# Designing a minibinder against spore coat protein C

The target, spore coat protein C of the Bacillus cereus group (possibly a single domain): MGNYFYDYYESDRTFKNNINRRDDYKFSSPICNFFKKLTSGDNIDTLIIGGKNHSVDAFVGFDENTGVITFVKDDGAVFIVGCDRLDAVIIDDRDC

The starting minibinder: QNILEKLKEVLEKGEVSDVKIEEEVTEEEYEEIAVKIIEIALEYFDSIIMEQLPGGNFIIKGRMKKTGRNIAIEVLLSKDGKLIEIYIYEIPSQ

In silico complex, binder last:
Amino acid sequence: MGNYFYDYYESDRTFKNNINRRDDYKFSSPICNFFKKLTSGDNIDTLIIGGKNHSVDAFVGFDENTGVITFVKDDGAVFIVGCDRLDAVIIDDRDC
Amino acid sequence: QNILEKLKEVLEKGEVSDVKIEEEVTEEEYEEIAVKIIEIALEYFDSIIMEQLPGGNFIIKGRMKKTGRNIAIEVLLSKDGKLIEIYIYEIPSQ
């Protein structure tokens, strides 16, 4: 179902050993900039925040002034998070 | 100067074992190129996870639509902000 794929997130040794770091990166992160280009209703599967998974259904919008992203969950509930708080984002395009 | 084209070529051919692509950039070019890398990965993978890293770096892990191989794409900006480095490799089966 996709179980193997999600398990790889925690075992990435290359991530731990080869990170280059800038002292002063002055632009929005690439993932945050990606959200600026999404369309309301685009499917997002899971957000990882503080090491915890949060299931969502779709992207709703991105407020560039505050950096706040709005999602909707399967049950219609609204989920709101600052883009810089995301550790990871999972997108699953198995319908194609 | 065709880092995006090189990336597409690597993913299209499926020759993804321990590949490195690099190009000189400005920080403004990196900002644009990085988003386009994410968009390209979405074309070639049917399931992805995108991880934010400090310093504008990120990792995409995904399963390739055509081959079913699990691939990592690491996108790193050099310390001086002048070089983008892309590392592509297979993720081992569990």
């Amino acid at each position: 179902m996709g179980n193997y794929f999600y398990d790889y997130y925690e075992s990435d040794r290359t991530f731990k050993n080869n990170i280059n770091r800038r002292d002063d990166y002055k632009f929005s992160s690439p993932i945050c900039n990606f959200f600026k280009k999404l369309t309301s209703g685009d499917n997002i599967d899971t957000l990882i925040i503080g090491g915890k998974n949060h299931s969502v259904d779709a992207f709703v919008g991105f407020d560039e002034n505050t950096g706040v992203i709005t999602f909707v969950k399967d049950d219609g509930a609204v989920f709101i998070v600052g883009c810089d708080r995301l550790d990871a984002v999972i997108i699953d395009d198995r319908d194609c | 100067q065709n880092i995006l084209e090189k990336l597409k070529e690597v993913l299209e051919k499926g020759e993804v074992s321990d590949v490195k692509i690099e190009e000189e950039v400005t920080e403004e070019e990196y900002e644009e190129i990085a988003v386009k890398i994410i968009e390209i990965a979405l074309e070639y993978f049917d399931s992805i996870i995108m991880e934010q890293l400090p310093g504008g770096n990120f990792i995409i892990k995904g399963r390739m639509k055509k081959t079913g191989r699990n691939i990592a794409i690491e996108v790193l900006l050099s310390k001086d902000g002048k070089l983008i480095e892309i590392y592509i490799y297979e993720i081992p089966s569990q």

At the site, the binder's second strand pairs with the target's backbone from Asp87 to Asp93. The binder's second helix covers a nonpolar patch formed by target Pro30, Ile31, Phe34 and Ile91, and reaches target Arg22, Tyr25 and Phe27.

All structures and binding outcomes here are computed, not measured. Each round makes replacements in the working design, the best one so far.

## Round 1

Problem: Can I order E31Y+P54T+G81W without expecting to lose binding?

Solution: No, predicted binding drops sharply. Binder Glu31 touches target Phe27 and hydrogen-bonds to Asn33, whereas Tyr31 rests on target Ser28 and Asn33 without that bond. Binder Thr54 meets target Asp7, and the new tryptophan finds no lasting partner. The binder shifts, losing further packing against target Tyr25 and Phe27. No single replacement can be blamed.

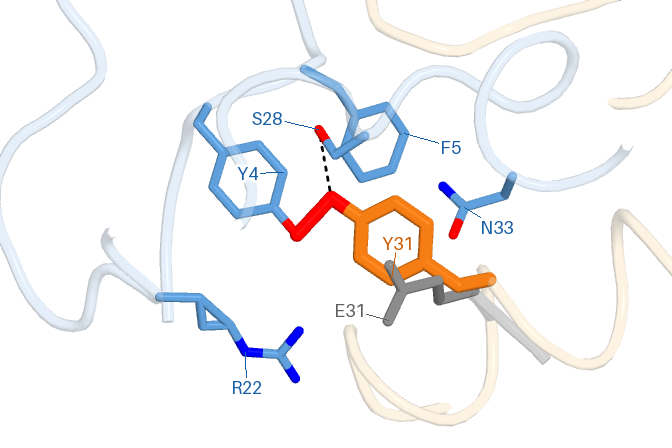
E31Y, with the old binder laid onto the new pose, showing the old side chain in gray, the new in orange, and target residues including Ser28 and Asn33 in blue. Throughout, dashed lines are the polar contacts of just the one model drawn; the text follows the consensus of the predictions, so the two can differ.

## Round 2

Problem: Is Y30W+I48L+S93I predicted to be affinity-enhancing, affinity-reducing or neutral?

Solution: Neutral in the model, so the starting design stays. Binder Trp30 only grazes target Pro30, giving up tyrosine's packing, and binder Ile93 makes no stable contact. Binder Leu48 keeps isoleucine's packing and backbone bond with target Ile91, as suits a similar nonpolar side chain.

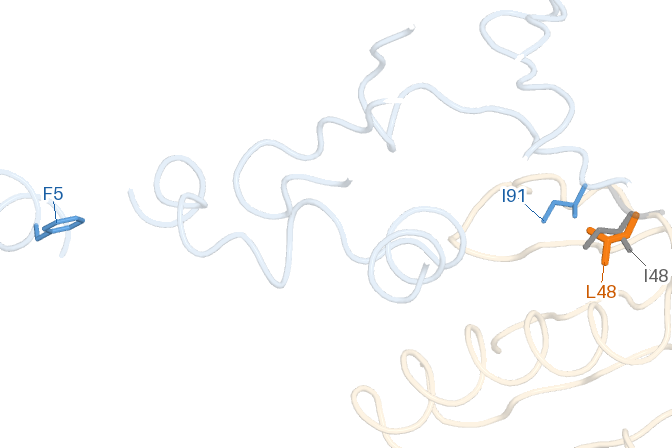
I48L beside target Phe5 and Ile91.

## Round 3

Problem: Consider E39S+M50S+G55F. Does it raise, lower or preserve predicted binding?

Solution: It lowers predicted binding greatly, and no reliable pose emerges. Binder Glu39 and Gly55 only brush the target beforehand, while Met50 nestles against target Ile31, Phe34 and Val89. A small, polar serine would fill that space poorly, making M50S the likeliest cause, though it is not tested alone.

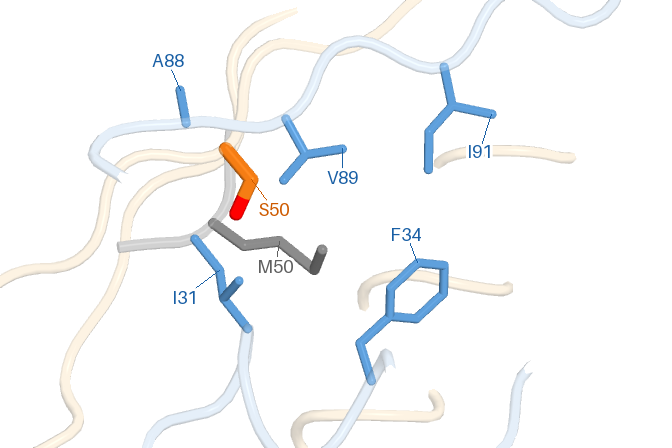
M50S among target Ile31, Phe34 and Val89.

## Round 4

Problem: Does Y30V+G55L+R63M push predicted affinity up or down?

Solution: Far down, by prediction. Binder Val30 touches target Phe27 in place of Tyr25 and Pro30. Binder Leu55 remains marginal, and Met63 loses arginine's faint contact with target Phe5. The pose moves, breaking the salt bridge from binder Glu27 to target Arg22. Round 2 tolerates similar losses, so the contacts leave this drop unexplained.

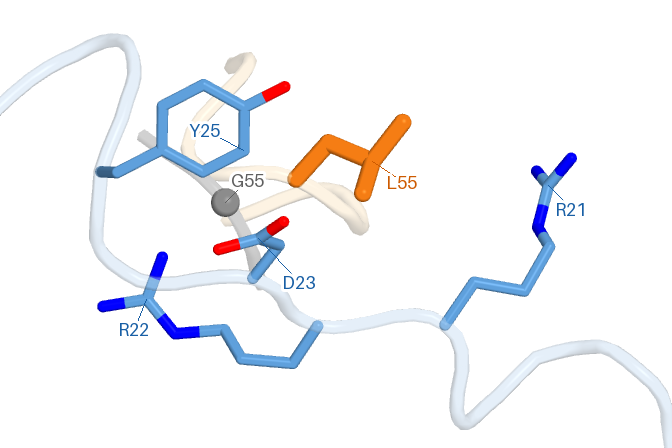
G55L near target Arg21, Arg22, Asp23 and Tyr25.

## Round 5

Problem: Can I make N57H+Y89T+I91L without sacrificing predicted binding?

Solution: Yes, binding is expected to hold steady, though the replacements are not kept. None of these binder positions grips the target before or after. The packing on target Tyr25 and Phe27 lost by binder Glu27, Glu28 and Tyr30 in round 1 disappears again, suggesting it is dispensable.

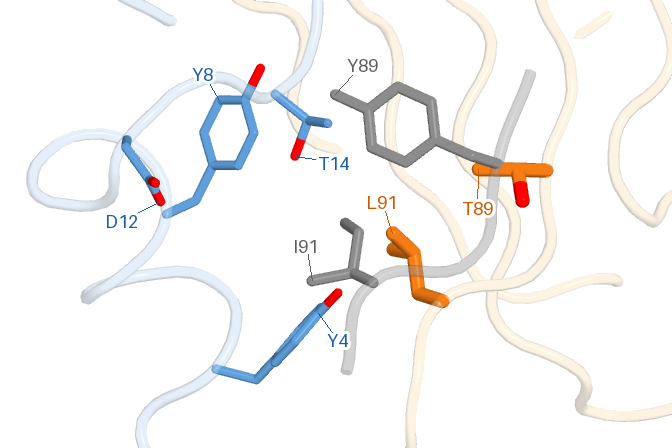
Y89T+I91L with target Tyr4, Tyr8, Asp12 and Thr14.

## Round 6

Problem: Classify the predicted effect of I21L+S47R+I48V as affinity-enhancing, affinity-reducing or neutral.

Solution: Affinity-enhancing in the model, and this becomes the working design. Binder Ser47 touches target Phe5, whereas Arg47 lies against target Asp92, where a positive charge plausibly helps. Binder Val48 keeps the backbone bond to target Ile91 but loses the packing, and binder Leu21 has no regular contact. Arginine is the likeliest contributor, although all three change together.

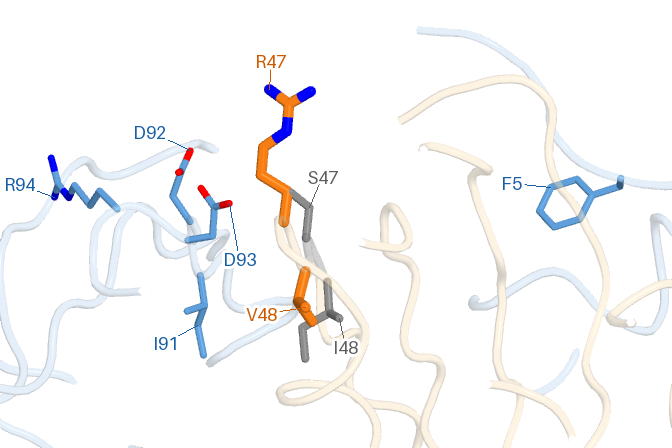
S47R+I48V beside target Phe5, Ile91 and Asp92.

## Round 7

Problem: Consider E39M+K61V+Y89T. Is modelled binding raised, lowered or preserved?

Solution: Modelled binding is preserved, and the working design stands. Binder Met39 trades glutamate's salt bridge with target Lys37 for packing on Phe34. Binder Val61 gains target Phe5 and Tyr8, while binder Thr89 loses tyrosine's contact with target Arg13. Gains and losses may cancel.

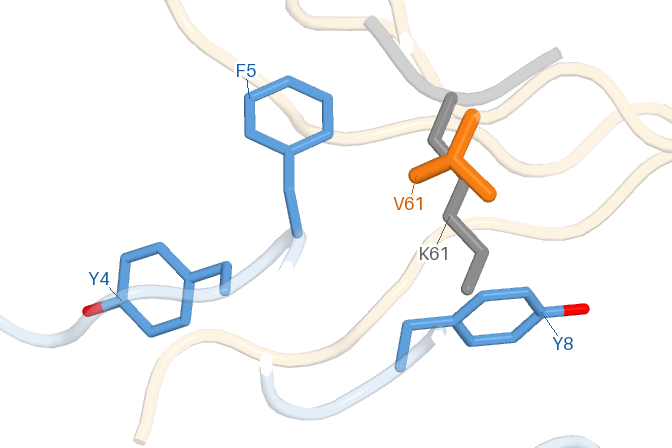
K61V near target Tyr4, Phe5 and Tyr8.

## Round 8

Problem: Which way, if any, does E27I+E74M+D80L move predicted affinity?

Solution: Predicted affinity goes down. Binder Ile27 lies against target Tyr25 and Phe27 but cannot keep glutamate's salt bridge to Arg22. Binder positions 74 and 80 remain peripheral. The altered pose brings binder Arg63 near target Arg94, and this repulsion may matter more than the bridge, whose loss round 2 tolerates.

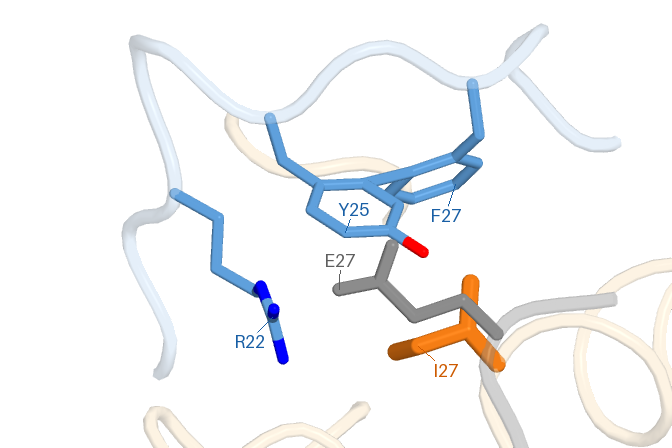
E27I beside target Arg22, Tyr25 and Phe27.

## Round 9

Problem: Can I order E31F+E51Y+G55F and expect to keep binding?

Solution: Yes, predicted binding holds level. Binder Phe31 moves to target Tyr25 and Pro30. Binder Tyr51 hydrogen-bonds to the backbone of target Phe5 and touches Tyr8 and Ala88. Binder Phe55 reaches target Thr14, Asn18 and Arg21 through Asp23, far beyond glycine's reach. These additions bring no net gain and are not kept.

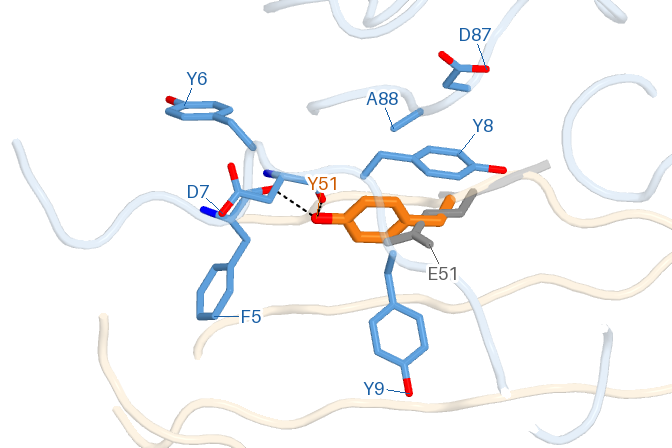
E51Y with target Phe5, Tyr8 and Ala88.

## Round 10

Problem: Is E39W+G55V+K65Y modelled as affinity-enhancing, affinity-reducing or neutral?

Solution: Affinity-reducing, by prediction. Binder Trp39 covers target Phe34, Lys37 and Leu38 but forfeits the Lys37 salt bridge. Binder Val55 makes only glancing contacts, and Tyr65 none that last. Since round 7 tolerates losing that bridge, tryptophan's bulk may be the trouble, but the cause is not isolated.

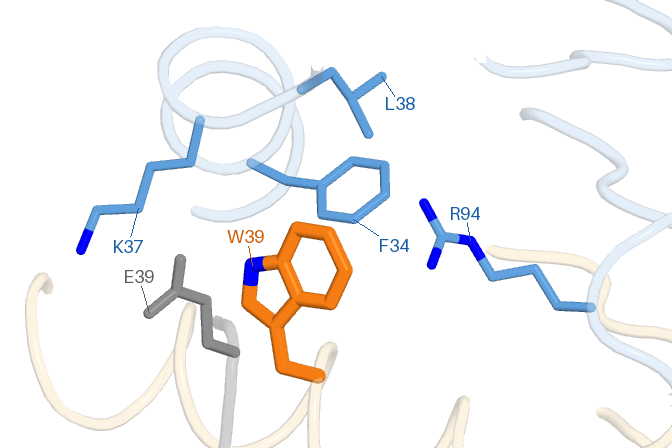
E39W beside target Phe34, Lys37 and Leu38.

## Round 11

Problem: Consider D46K+M50I+G56L. Does it raise, lower or preserve computed binding?

Solution: It raises computed binding and becomes the working design. Binder Lys46 keeps the backbone bond to target Asp93 while removing a negative charge beside it. In the shifted pose, binder Lys65 forms a salt bridge with that aspartate. Binder Ile50 retains target Phe34 and the backbone bond to Val89, though it packs less widely than methionine, and binder Leu56 skims target Ser28 through Pro30. Better charge matching is a plausible explanation.

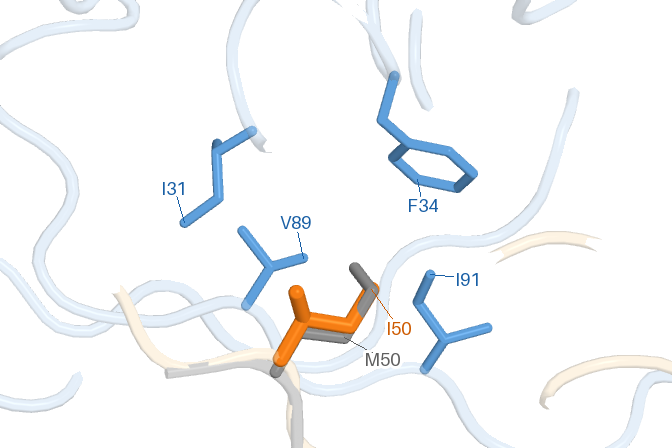
M50I, with the old binder laid onto the new pose, among target Ile31, Phe34, Val89 and Ile91.

## Round 12

Problem: In your opinion, does E31L+I38M+Q52P push predicted affinity up or down?

Solution: Neither direction, the model suggests, so the working design stays. Binder Leu31 and Met38 both gain packing on target Pro30. Binder Pro52 rests on target Ile31 and Asp87 but, lacking an amide hydrogen, loses glutamine's backbone bond to Asp87. Binder Arg47 also loses its bridge to target Asp45. The added packing may offset these losses.

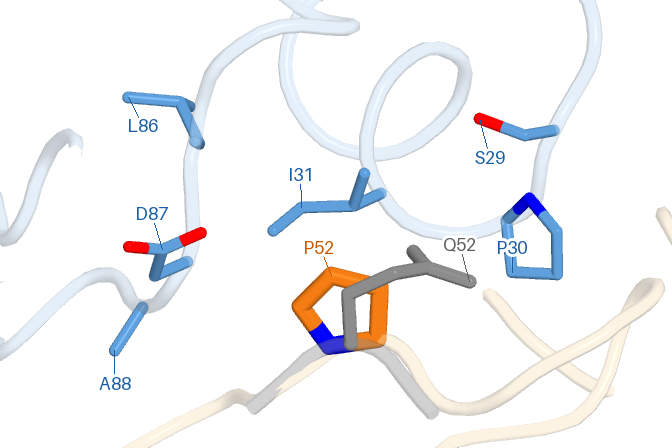
Q52P near target Ile31, Leu86 and Asp87.

## Round 13

Problem: Can I order E31V+R47Y+L56S without worrying about predicted binding?

Solution: No, binding is predicted to drop. In the working design, binder Arg47 forms salt bridges with target Asp45 and Asp92 and lies across Ile90; tyrosine merely touches Asp92. Binder Val31 meets target Asn33, and binder Ser56 stays marginal. The lost charge pairing is the probable cost.

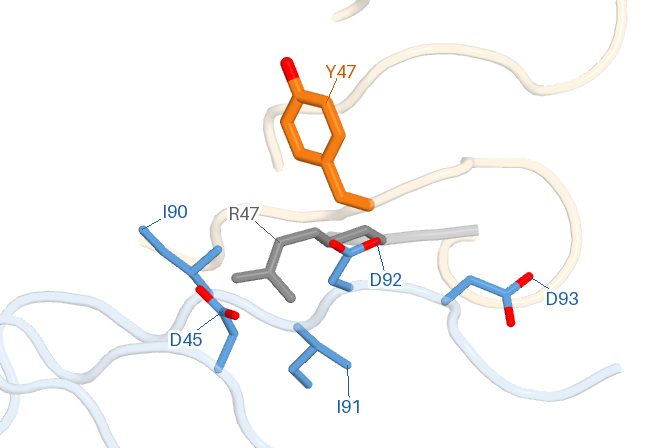
R47Y beside target Asp45, Ile90 and Asp92.

## Round 14

Problem: Classify E27K+R47A+Q52T by predicted affinity: enhancing, reducing or neutral?

Solution: Reducing, in the model. Binder Ala47 touches target Asp92 but cannot form arginine's salt bridges. Binder Thr52 keeps the backbone bond to target Asp87, adds another hydrogen bond there and contacts Ile31, while binder Lys27 hardly reaches target Asp24. These gains apparently fail to make up for arginine.

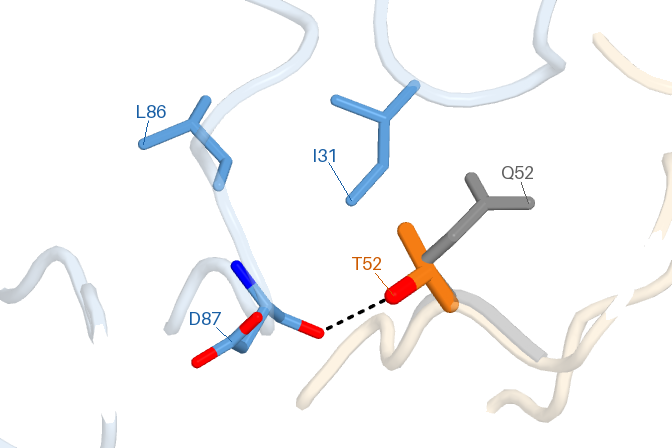
Q52T, with the old binder laid onto the new pose, beside target Ile31, Leu86 and Asp87.

## Round 15

Problem: Consider E28S+Y30H+R47Y. Does expected binding rise, fall or hold?

Solution: Expected binding falls. Binder positions 28 and 30 have little contact to lose. Binder Tyr47 again gives up the bridges to target Asp45 and Asp92, and binder Lys65 loses its bridge to target Asp93. Another decline with different accompanying replacements strengthens the case for arginine.

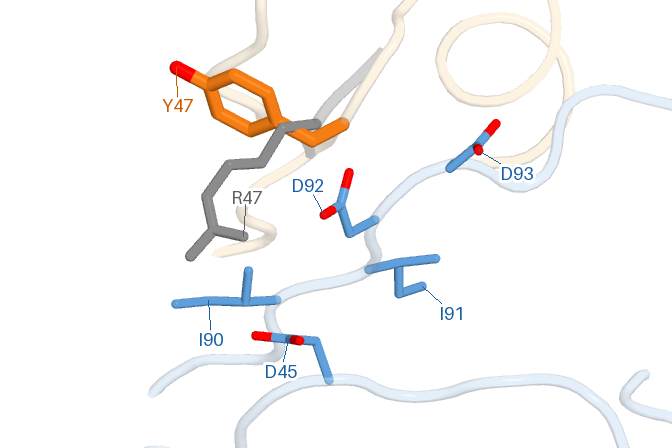
R47Y with target Asp45, Asp92 and Asp93.

## Round 16

Problem: Would you expect S17K+E31L+I38M to push affinity up or down?

Solution: Neither, by prediction, and the working design is unchanged. Binder position 17 stays off the interface. Binder Leu31 and Met38 again gain target Pro30, but binder Ala34 loses it, so the packing may simply be redistributed.

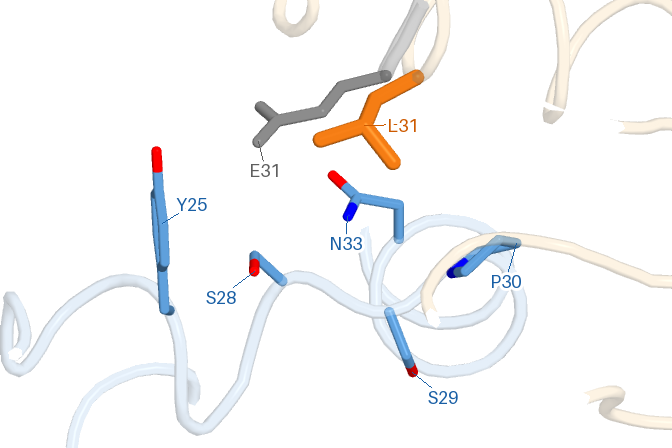
E31L near target Tyr25, Pro30 and Asn33.

## What this target wants

The best design overall comes from round 11 and carries I21L+D46K+S47R+I48V+M50I+G56L. It is predicted to bind better than the start, with a confidently modelled interface.

Its sequence: QNILEKLKEVLEKGEVSDVKLEEEVTEEEYEEIAVKIIEIALEYFKRVIIEQLPGLNFIIKGRMKKTGRNIAIEVLLSKDGKLIEIYIYEIPSQ

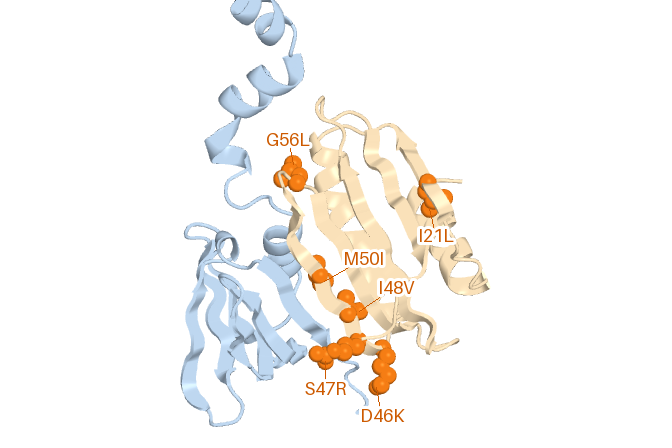
The whole final complex, with the target pale blue, the binder pale orange and side chains that differ from the start as orange spheres.

The predictions favor a paired strand, with binder positions 46, 48, 50 and 52 bonding through the backbone to target Asp93, Ile91, Val89 and Asp87, respectively. Binder position 48 accepts isoleucine, leucine or valine. Position 50 suits methionine or isoleucine against target Phe34.

They also favor nonpolar cover beside that strand: binder Ala34 and Phe58 on target Pro30, and binder Val35, Ile38 and Leu42 on target Phe34. Of these, only position 38 is varied, and it tolerates methionine.

Near the target's aspartates, the predictions favor positive charge. Binder Arg47, facing target Asp45 and Asp92, has the strongest support, since every variant that removes it fares worse. Binder Lys46 and Lys65 appear to suit target Asp93.

The predictions argue against removing binder Arg47 and, more tentatively, against serine at binder position 50 or tryptophan at 39. Extra contacts with the target's N-terminal region bring no predicted gain in these rounds, so preserve the strand pairing, nonpolar cover and charge matching first.